The target was an LEA type 2 family protein from Halobacteriaceae.

Target sequence: MEWRRRRTVRACGLGALAALTGTAGCLDSPGSPLRVERVWLPKGGDATGQLSVQARIANPSASRASTDVYLYADVGDDTLVRREHVRVPADSTTVVAASFDVAYEEAITEDVGARADIHTG

Starting binder sequence: DNELIEKYEKFDKFISKLGKNEDPYLYKKGDKYYFIIETREGNKTTYTYYEFDEKGNFIFSYTVTKQ

A model of the two together, with the target as the first chain:
């Protein structure tokens, strides 16, 4: 439903599990307990029809944590990036979103994808 | 994507020295980067584009307003 045969919503998931360590850094951000569980492009964009990226950020730890999340929209060969600060309660998840000044209907005339990175620097 | 994060952080520091604290985002188009500041006033949105080359050197800026 989120994609047509000509487009695929991309999720940043299994790449984090390729790291050697279960104790340090997923997505190359070793100082944070937070993880990107899912990334997607909402169908139709945001409420105004702009291209949007959302990510579900999980906190499996027993303490509230916060981080900066970089949300990416890949549109053809171009990339749009927003940094969003997120606070996630202990043992919970939070959805973070970014919108870009690009009409959703125009963006999907290209190959589109979404990615997210956690950065603690 | 460590390269894009590095560029974002570099451009964010550049803009912060200008007193800008608006809602920025990065647009990588080909070998150029645009760091874009959105300023909203009522139903009007002003976009200031700061263009950087592939090495991260500032080239010039311009502004567009949309309603």
């Amino acid at each position: 439903m989120e994609w047509r045969r000509r487009r695929t919503v991309r999720a940043c998931g299994l790449g984090a599990l390729a790291a050697l360590t279960g104790t340090a850094g997923c997505l190359d951000s070793p100082g944070s307990p937070l993880r990107v569980e899912r990334v997607w492009l909402p169908k139709g964009g945001d409420a105004t029809g702009q291209l949007s990226v959302q990510a579900r950020i999980a906190n499996p730890s027993a303490s509230r944590a916060s981080t900066d999340v970089y949300l990416y929209a890949d549109v053809g060969d171009d990339t749009l990036v927003r940094r969003e600060h997120v606070r996630v309660p202990a043992d919970s998840t939070t959805v973070v979103a970014a919108s870009f000044d690009v009409a959703y209907e125009e963006a999907i005339t290209e190959d589109v994808g979404a990615r997210a990175d956690i950065h603690t620097g | 994507d460590n390269e894009l994060i590095e560029k974002y952080e570099k451009f964010d520091k550049f803009i912060s020295k200008l007193g800008k604290n608006e809602d920025p985002y990065l647009y990588k188009k080909g070998d150029k980067y645009y760091f874009i500041i959105e300023t909203r006033e009522g139903n009007k949105t002003t976009y200031t584009y700061y263009e950087f080359d592939e090495k991260g050197n500032f080239i010039f800026s311009y502004t567009v307003t949309k309603q």

All structures and outcomes described here were computed, and real binding may differ from these predictions.

## Candidate 1: Y25R/K28E/K66F

Y25R/K28E/K66F greatly underperformed the starting design in silico. The candidate could not be placed reliably on the target, so only the original contacts were informative. In the binder, Tyr25 had rested against the target's Leu80, Arg82 and Phe100, Lys28 had paired its backbone with target Thr79, and Lys66 had formed a salt bridge with target Asp101. Placing an arginine beside Arg82 and removing the charged partner of Asp101 were both plausible causes.

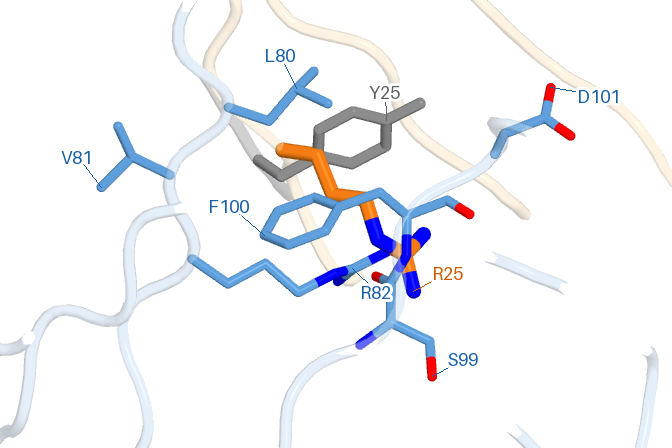
Y25R laid onto the starting design's pose near target Leu80, Arg82 and Phe100, with the old side chain in gray, the new in orange and target residues in blue. Here and below, any dashes link polar atoms that lie close in one sampled model; only those that persist from model to model count as bonds in the text.

## Candidate 2: E9D/D12M/P24I

With E9D/D12M/P24I, predicted affinity fell steeply, and no dependable pose emerged. Glu9 and Asp12 on the binder's helix had both formed salt bridges with target Arg83, Glu9 had also hydrogen-bonded to target Tyr70, and binder Pro24 had only grazed target Arg82. Shortening one acid and making the other hydrophobic may have left Arg83 poorly compensated.

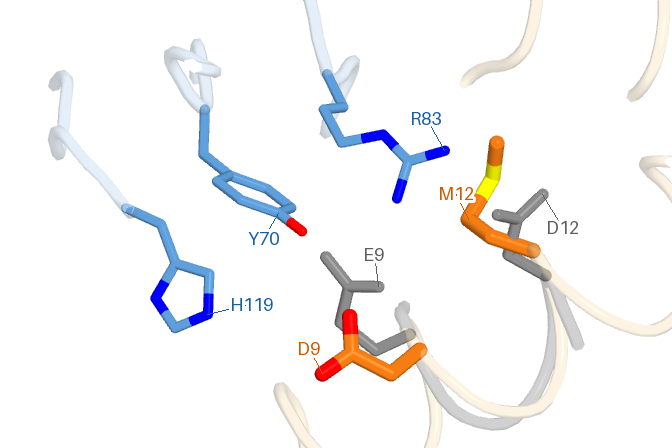
E9D and D12M laid onto the starting design's pose near target Tyr70, Arg83 and His119.

## Candidate 3: L4V/K29H

L4V/K29H was predicted to bind far more weakly than the starting design, which remained the incumbent. Its placement was again uncertain. Binder Leu4 had lain against the target's Tyr72 and Thr79, and binder Lys29 had formed a salt bridge with target Asp78. Valine has less reach than leucine and histidine is mostly uncharged at neutral pH, so either substitution could have cost an interaction.

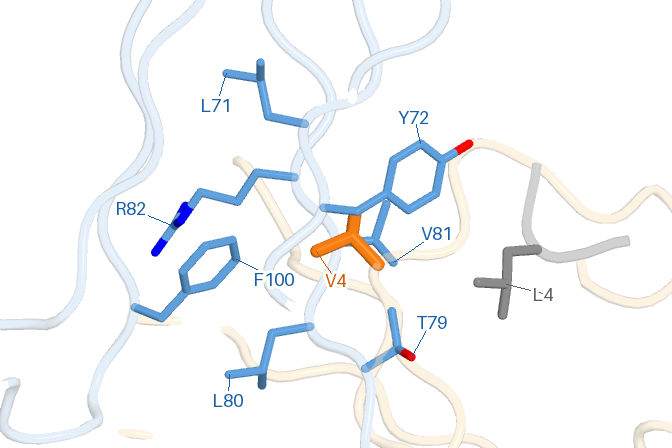
L4V laid onto the starting design's pose near target Tyr72, Thr79 and Val81.

## Candidate 4: D12E/Y27L

D12E/Y27L outperformed the starting design in silico and became the incumbent. The binder's longer Glu12 kept the salt bridge with target Arg83, while neighbouring Glu9 gave up its own and settled against target Tyr70. On the binder's first strand, Leu27 retained the tyrosine's contact with target Leu80 but lost the hydrogen bond and packing with target Asp78. Glutamate may have reached Arg83 more comfortably, and leucine suited a nonpolar neighbour, but neither substitution could be credited alone.

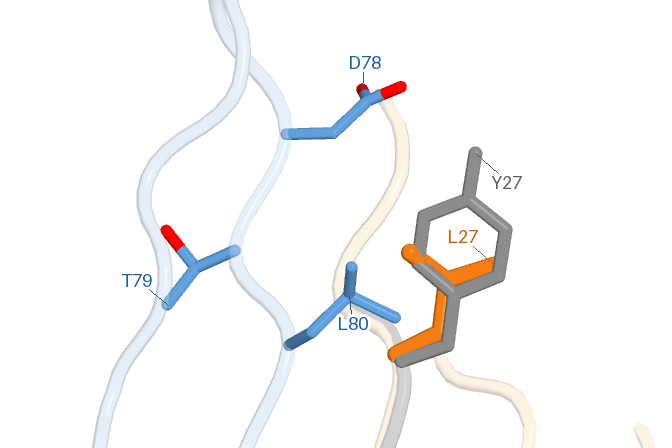
Y27L beside target Asp78, Thr79 and Leu80.

## Candidate 5: D1P/E12D/Y47M

D1P/E12D/Y47M ranked far lower than the incumbent. Binder Asp1 had lain against the target's Tyr72, formed a salt bridge with its Arg115 and made a backbone hydrogen bond to its Asp117, whereas proline merely brushed Tyr72. The binder's Asp12 still paired with target Arg83 and its Met47 still met target Asp101, although binder Glu38 lost its salt bridge with target Arg82. The loss of the N-terminal anchor seemed the likeliest explanation.

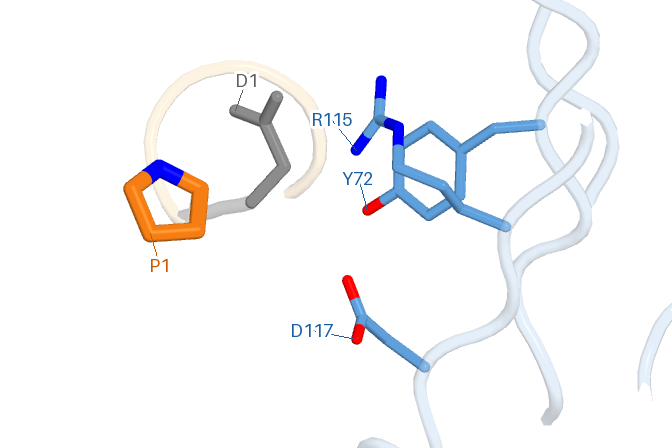
D1P beside target Tyr72, Arg115 and Asp117.

## Candidate 6: L4Y/L26I/L27F

L4Y/L26I/L27F was predicted to weaken binding severely. The binder's Tyr4 spread across target Tyr70, Tyr72 and Val81 but left Thr79. Binder Ile26 kept its backbone pairing with Val81 while losing the packing there, and binder Phe27 met both Asp78 and Leu80 of the target.

Although unchanged, binder Asp1 lost its contacts with target Tyr72, Arg115 and Asp117. The bulky ring at position 4 may have displaced the N-terminus, a cost that a new hydrogen bond from binder Tyr8 to the backbone of target Arg83 apparently could not offset.

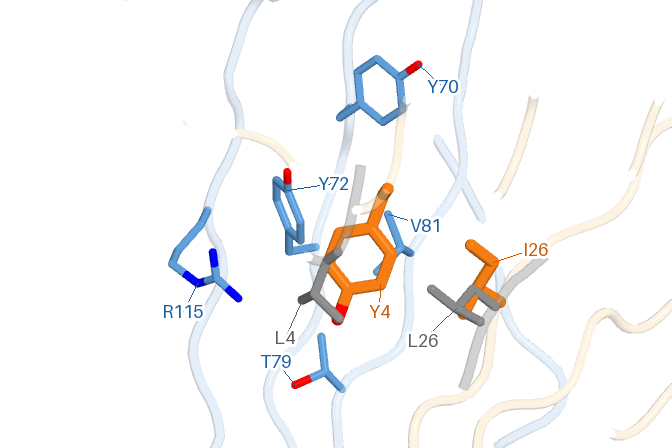
L4Y and L26I near target Tyr70, Tyr72, Thr79, Val81 and Arg115.

## Candidate 7: E9Q/S16K/P24G

E9Q/S16K/P24G was predicted to bind more tightly and replaced the incumbent. Binder Gln9 kept the hydrogen bond to target Tyr70, but not the glutamate's packing on that ring or its hydrogen bond to target His119. Binder Lys16, replacing a serine with no lasting contact, brought a positive charge close to target Arg83. With glycine at 24, binder positions 23 and 24 both lost backbone hydrogen bonds to target Arg82.

Binder Tyr8 did gain a hydrogen bond to the backbone of Arg83, but that bond had also appeared in candidate 6. The contacts did not readily explain the improvement.

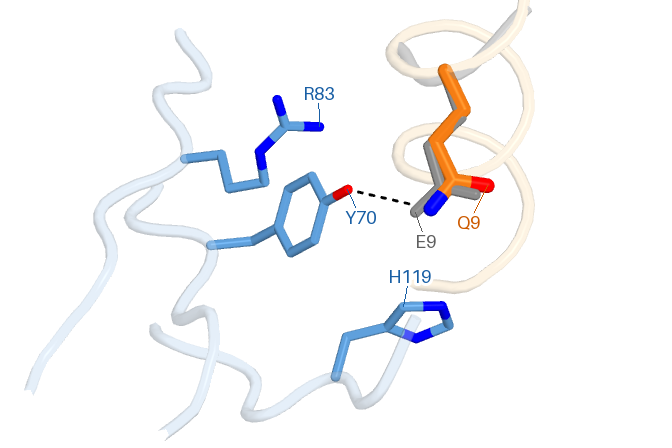
E9Q near target Tyr70, Arg83 and His119.

## Candidate 8: G24Y/K28Q

G24Y/K28Q left predicted affinity essentially unchanged, and the incumbent was retained. Despite its size, binder Tyr24 only skimmed the target's Arg82 and Arg83. Binder Gln28 preserved the backbone pairing with target Thr79, as expected of an interaction made by main-chain atoms. The salt bridge from binder Asp23 to Arg82 disappeared without evident cost.

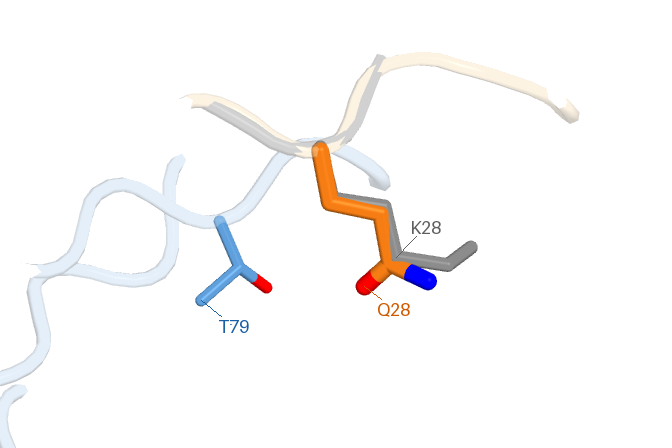
K28Q beside target Thr79.

## Candidate 9: E12D/Y25H

For E12D/Y25H, predicted affinity fell. Binder Asp12 maintained the salt bridge with target Arg83. Binder Tyr25 had contacted the target's Leu80, Arg82 and Phe100 and hydrogen-bonded to the backbone of its Asp101, whereas histidine engaged only Arg82, by packing and a hydrogen bond. The Tyr8 hydrogen bond and Asp23 salt bridge of the binder were also lost. The smaller, more polar ring probably covered this partly hydrophobic patch less well.

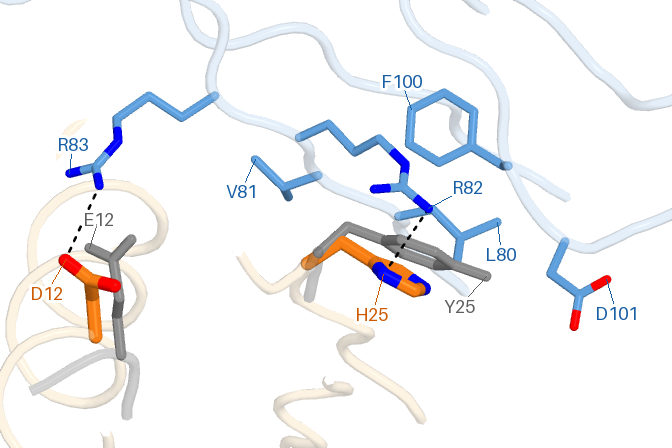
Y25H and E12D near target Leu80, Arg82, Arg83, Phe100 and Asp101.

## Candidate 10: E12Q/Y49N

E12Q/Y49N underperformed the incumbent in silico. At binder position 12, the salt bridge with target Arg83 became a hydrogen bond from a neutral side chain. On the binder's third strand, Tyr49 had been at the fringe of target Asp101, and asparagine made no persistent contact. Because glutamine resembles glutamate in size, the result suggested that the charge mattered, although Y49N may have contributed.

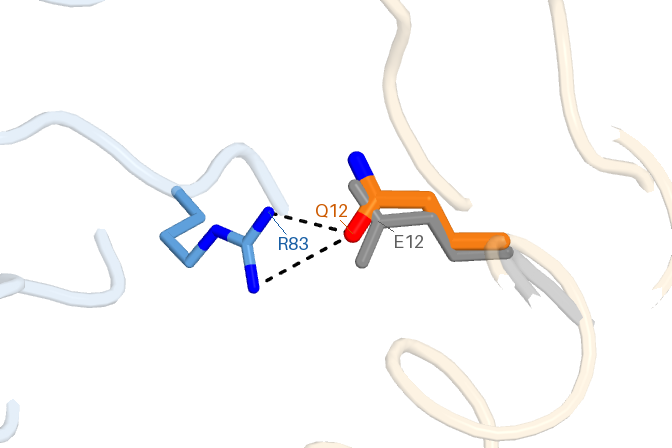
E12Q beside target Arg83.

## Candidate 11: E12D/D23P

E12D/D23P ranked about level with the incumbent and was not adopted. Binder Asp12 again paired with target Arg83, while proline in the binder's loop reduced the salt bridge with target Arg82 to a glancing contact. Either acid therefore appeared adequate at position 12. This pointed to the other substitutions as the causes of the declines in candidates 5 and 9, and cast doubt on a benefit from glutamate's length in candidate 4.

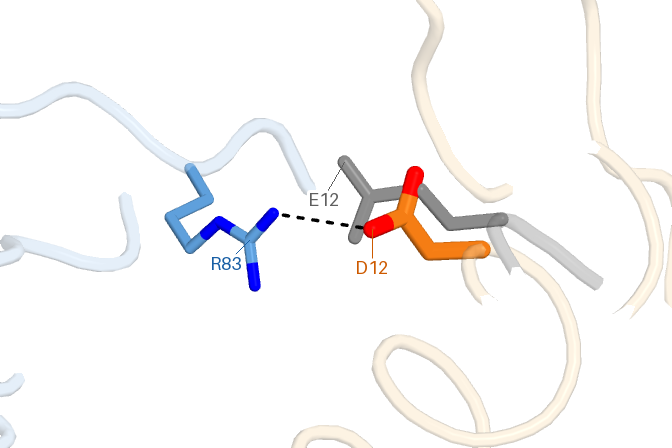
E12D beside target Arg83.

## Candidate 12: Q9E/D23P

Q9E/D23P was predicted to bind about as tightly as the incumbent. Binder Glu9 hydrogen-bonded to target Tyr70 just as glutamine had, and binder Pro23 again made only marginal contact with target Arg82. Position 9 seemed indifferent to charge in this setting, which made E9Q an unlikely sole source of the gain in candidate 7.

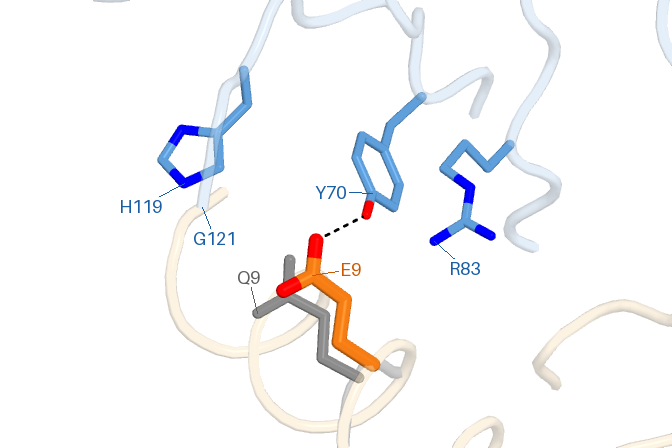
Q9E near target Tyr70, Arg83 and His119.

## Candidate 13: I5Y/Y25F

I5Y/Y25F was predicted to weaken binding. Binder Tyr5 met the same target residues as isoleucine, Tyr70 and His119. Binder Phe25 still covered the target's Leu80, Arg82 and Phe100 but, lacking a hydroxyl, could not hydrogen-bond to the backbone of its Asp101. Elsewhere in the binder, Leu4 gained contact with target Val81 and Asp23 lost its salt bridge. The missing hydroxyl offered an explanation consistent with the histidine result, though extra bulk at position 5 could not be excluded.

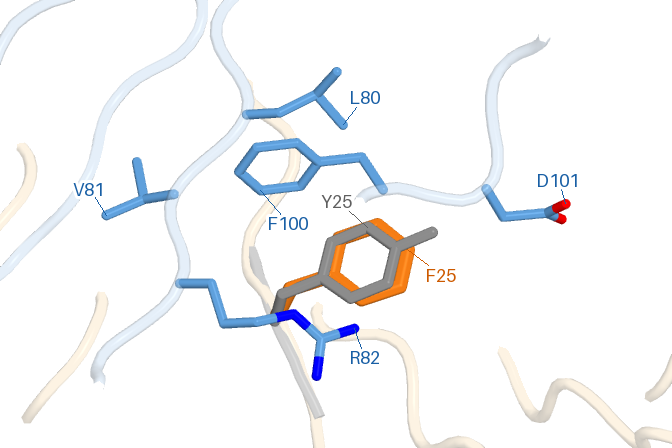
Y25F near target Leu80, Arg82, Phe100 and Asp101.

## Candidate 14: G24N/L27Y/T39K

G24N/L27Y/T39K performed on a par with the incumbent in silico. Binder Tyr27 recovered its hydrogen bond and packing with target Asp78 while staying against Leu80, and the backbone of binder Gly30 also bonded to Asp78. In the binder, Asn24 remained peripheral, position 39 still made no regular target contact, and Asp23 lost its salt bridge. The added Asp78 contacts brought no net gain, suggesting that leucine and tyrosine served similarly at position 27.

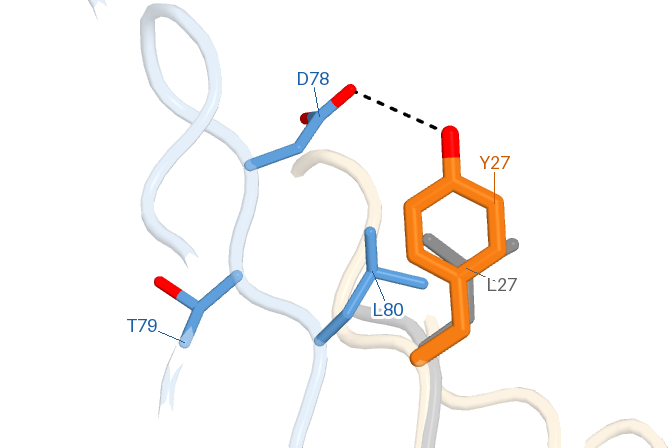
L27Y beside target Asp78, Thr79 and Leu80.

## Candidate 15: F11H/D23P/Y62F

With F11H/D23P/Y62F, predicted affinity held steady. Binder positions 11 and 62 made no sustained contact with the target before or after substitution. Binder Pro23 once more gave up the salt bridge with target Arg82, and binder Tyr47 gained a hydrogen bond to target Gln50. The repeated tolerance of D23P suggested that this loop salt bridge contributed little, perhaps because binder Glu38 also paired with Arg82.

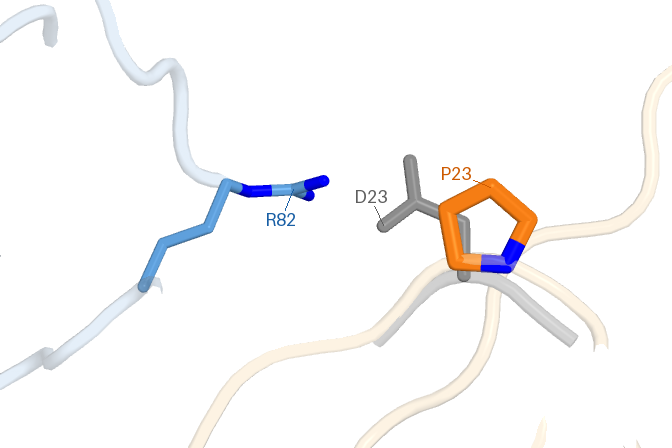
D23P beside target Arg82.

## Candidate 16: L4M/K28S

L4M/K28S ranked neither appreciably higher nor lower than the incumbent. Binder Met4 kept leucine's contacts with the target's Tyr72 and Thr79 and extended to Val81, against which binder Leu26 no longer packed. Binder Ser28 maintained the backbone pairing with Thr79. Unlike tyrosine, the flexible methionine was accommodated without disturbing binder Asp1.

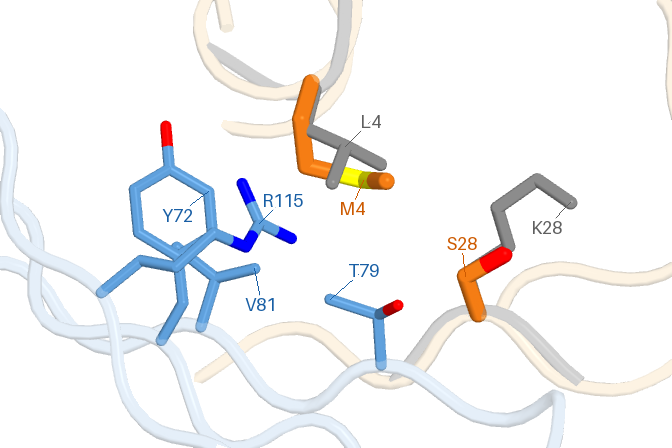
L4M and K28S near target Tyr72, Thr79, Val81 and Arg115.

## What the predictions favored

Candidate 7 was the best design overall. It carried E9Q/D12E/S16K/P24G/Y27L, outperformed the starting design in silico and had a confidently predicted interface.

Final binder sequence: DNELIEKYQKFEKFIKKLGKNEDGYLLKKGDKYYFIIETREGNKTTYTYYEFDEKGNFIFSYTVTKQ

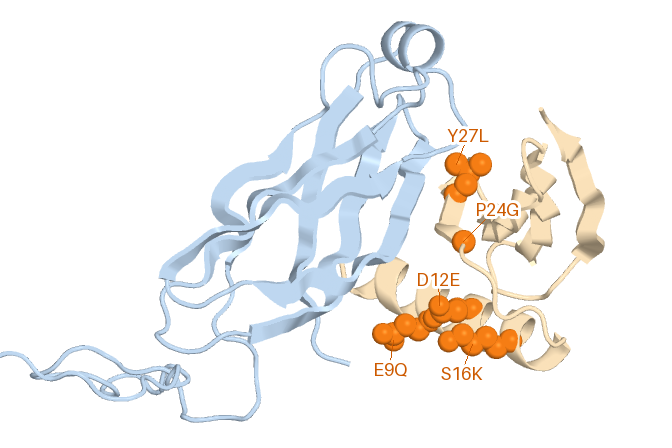
The final complex, with the target in pale blue, the binder in pale orange and side chains that differ from the start as orange spheres.

The predictions favored a binder that paired a strand with the target and laid a helix alongside it. Binder positions 26 and 28 supplied backbone hydrogen bonds to target Val81 and Thr79, with lysine, glutamine or serine accepted at 28. Tyrosine was preferred at 25, apparently for combining a ring over target Leu80, Arg82 and Phe100 with a hydroxyl for the backbone of Asp101. Leucine or tyrosine at 27 covered Leu80.

At the binder's N-terminus, the predictions favored Asp1 against target Tyr72, Arg115 and Asp117. Along the helix they favored leucine or methionine at 4, glutamine or glutamate at 9 for target Tyr70, and an acid at 12 for target Arg83. Binder Ile5 and Tyr8 packed around Tyr70, while Lys29, Glu38 and Lys66 complemented the target's Asp78, Arg82 and Asp101, although their individual value was not established. Binder positions 23 and 24 were comparatively permissive.

Because substitutions always came in groups, the cautions were inferences. The predictions argued against dislodging binder Asp1, placing valine or tyrosine at 4, neutralizing position 12, replacing Tyr25, or removing the lysines that faced the target's aspartates.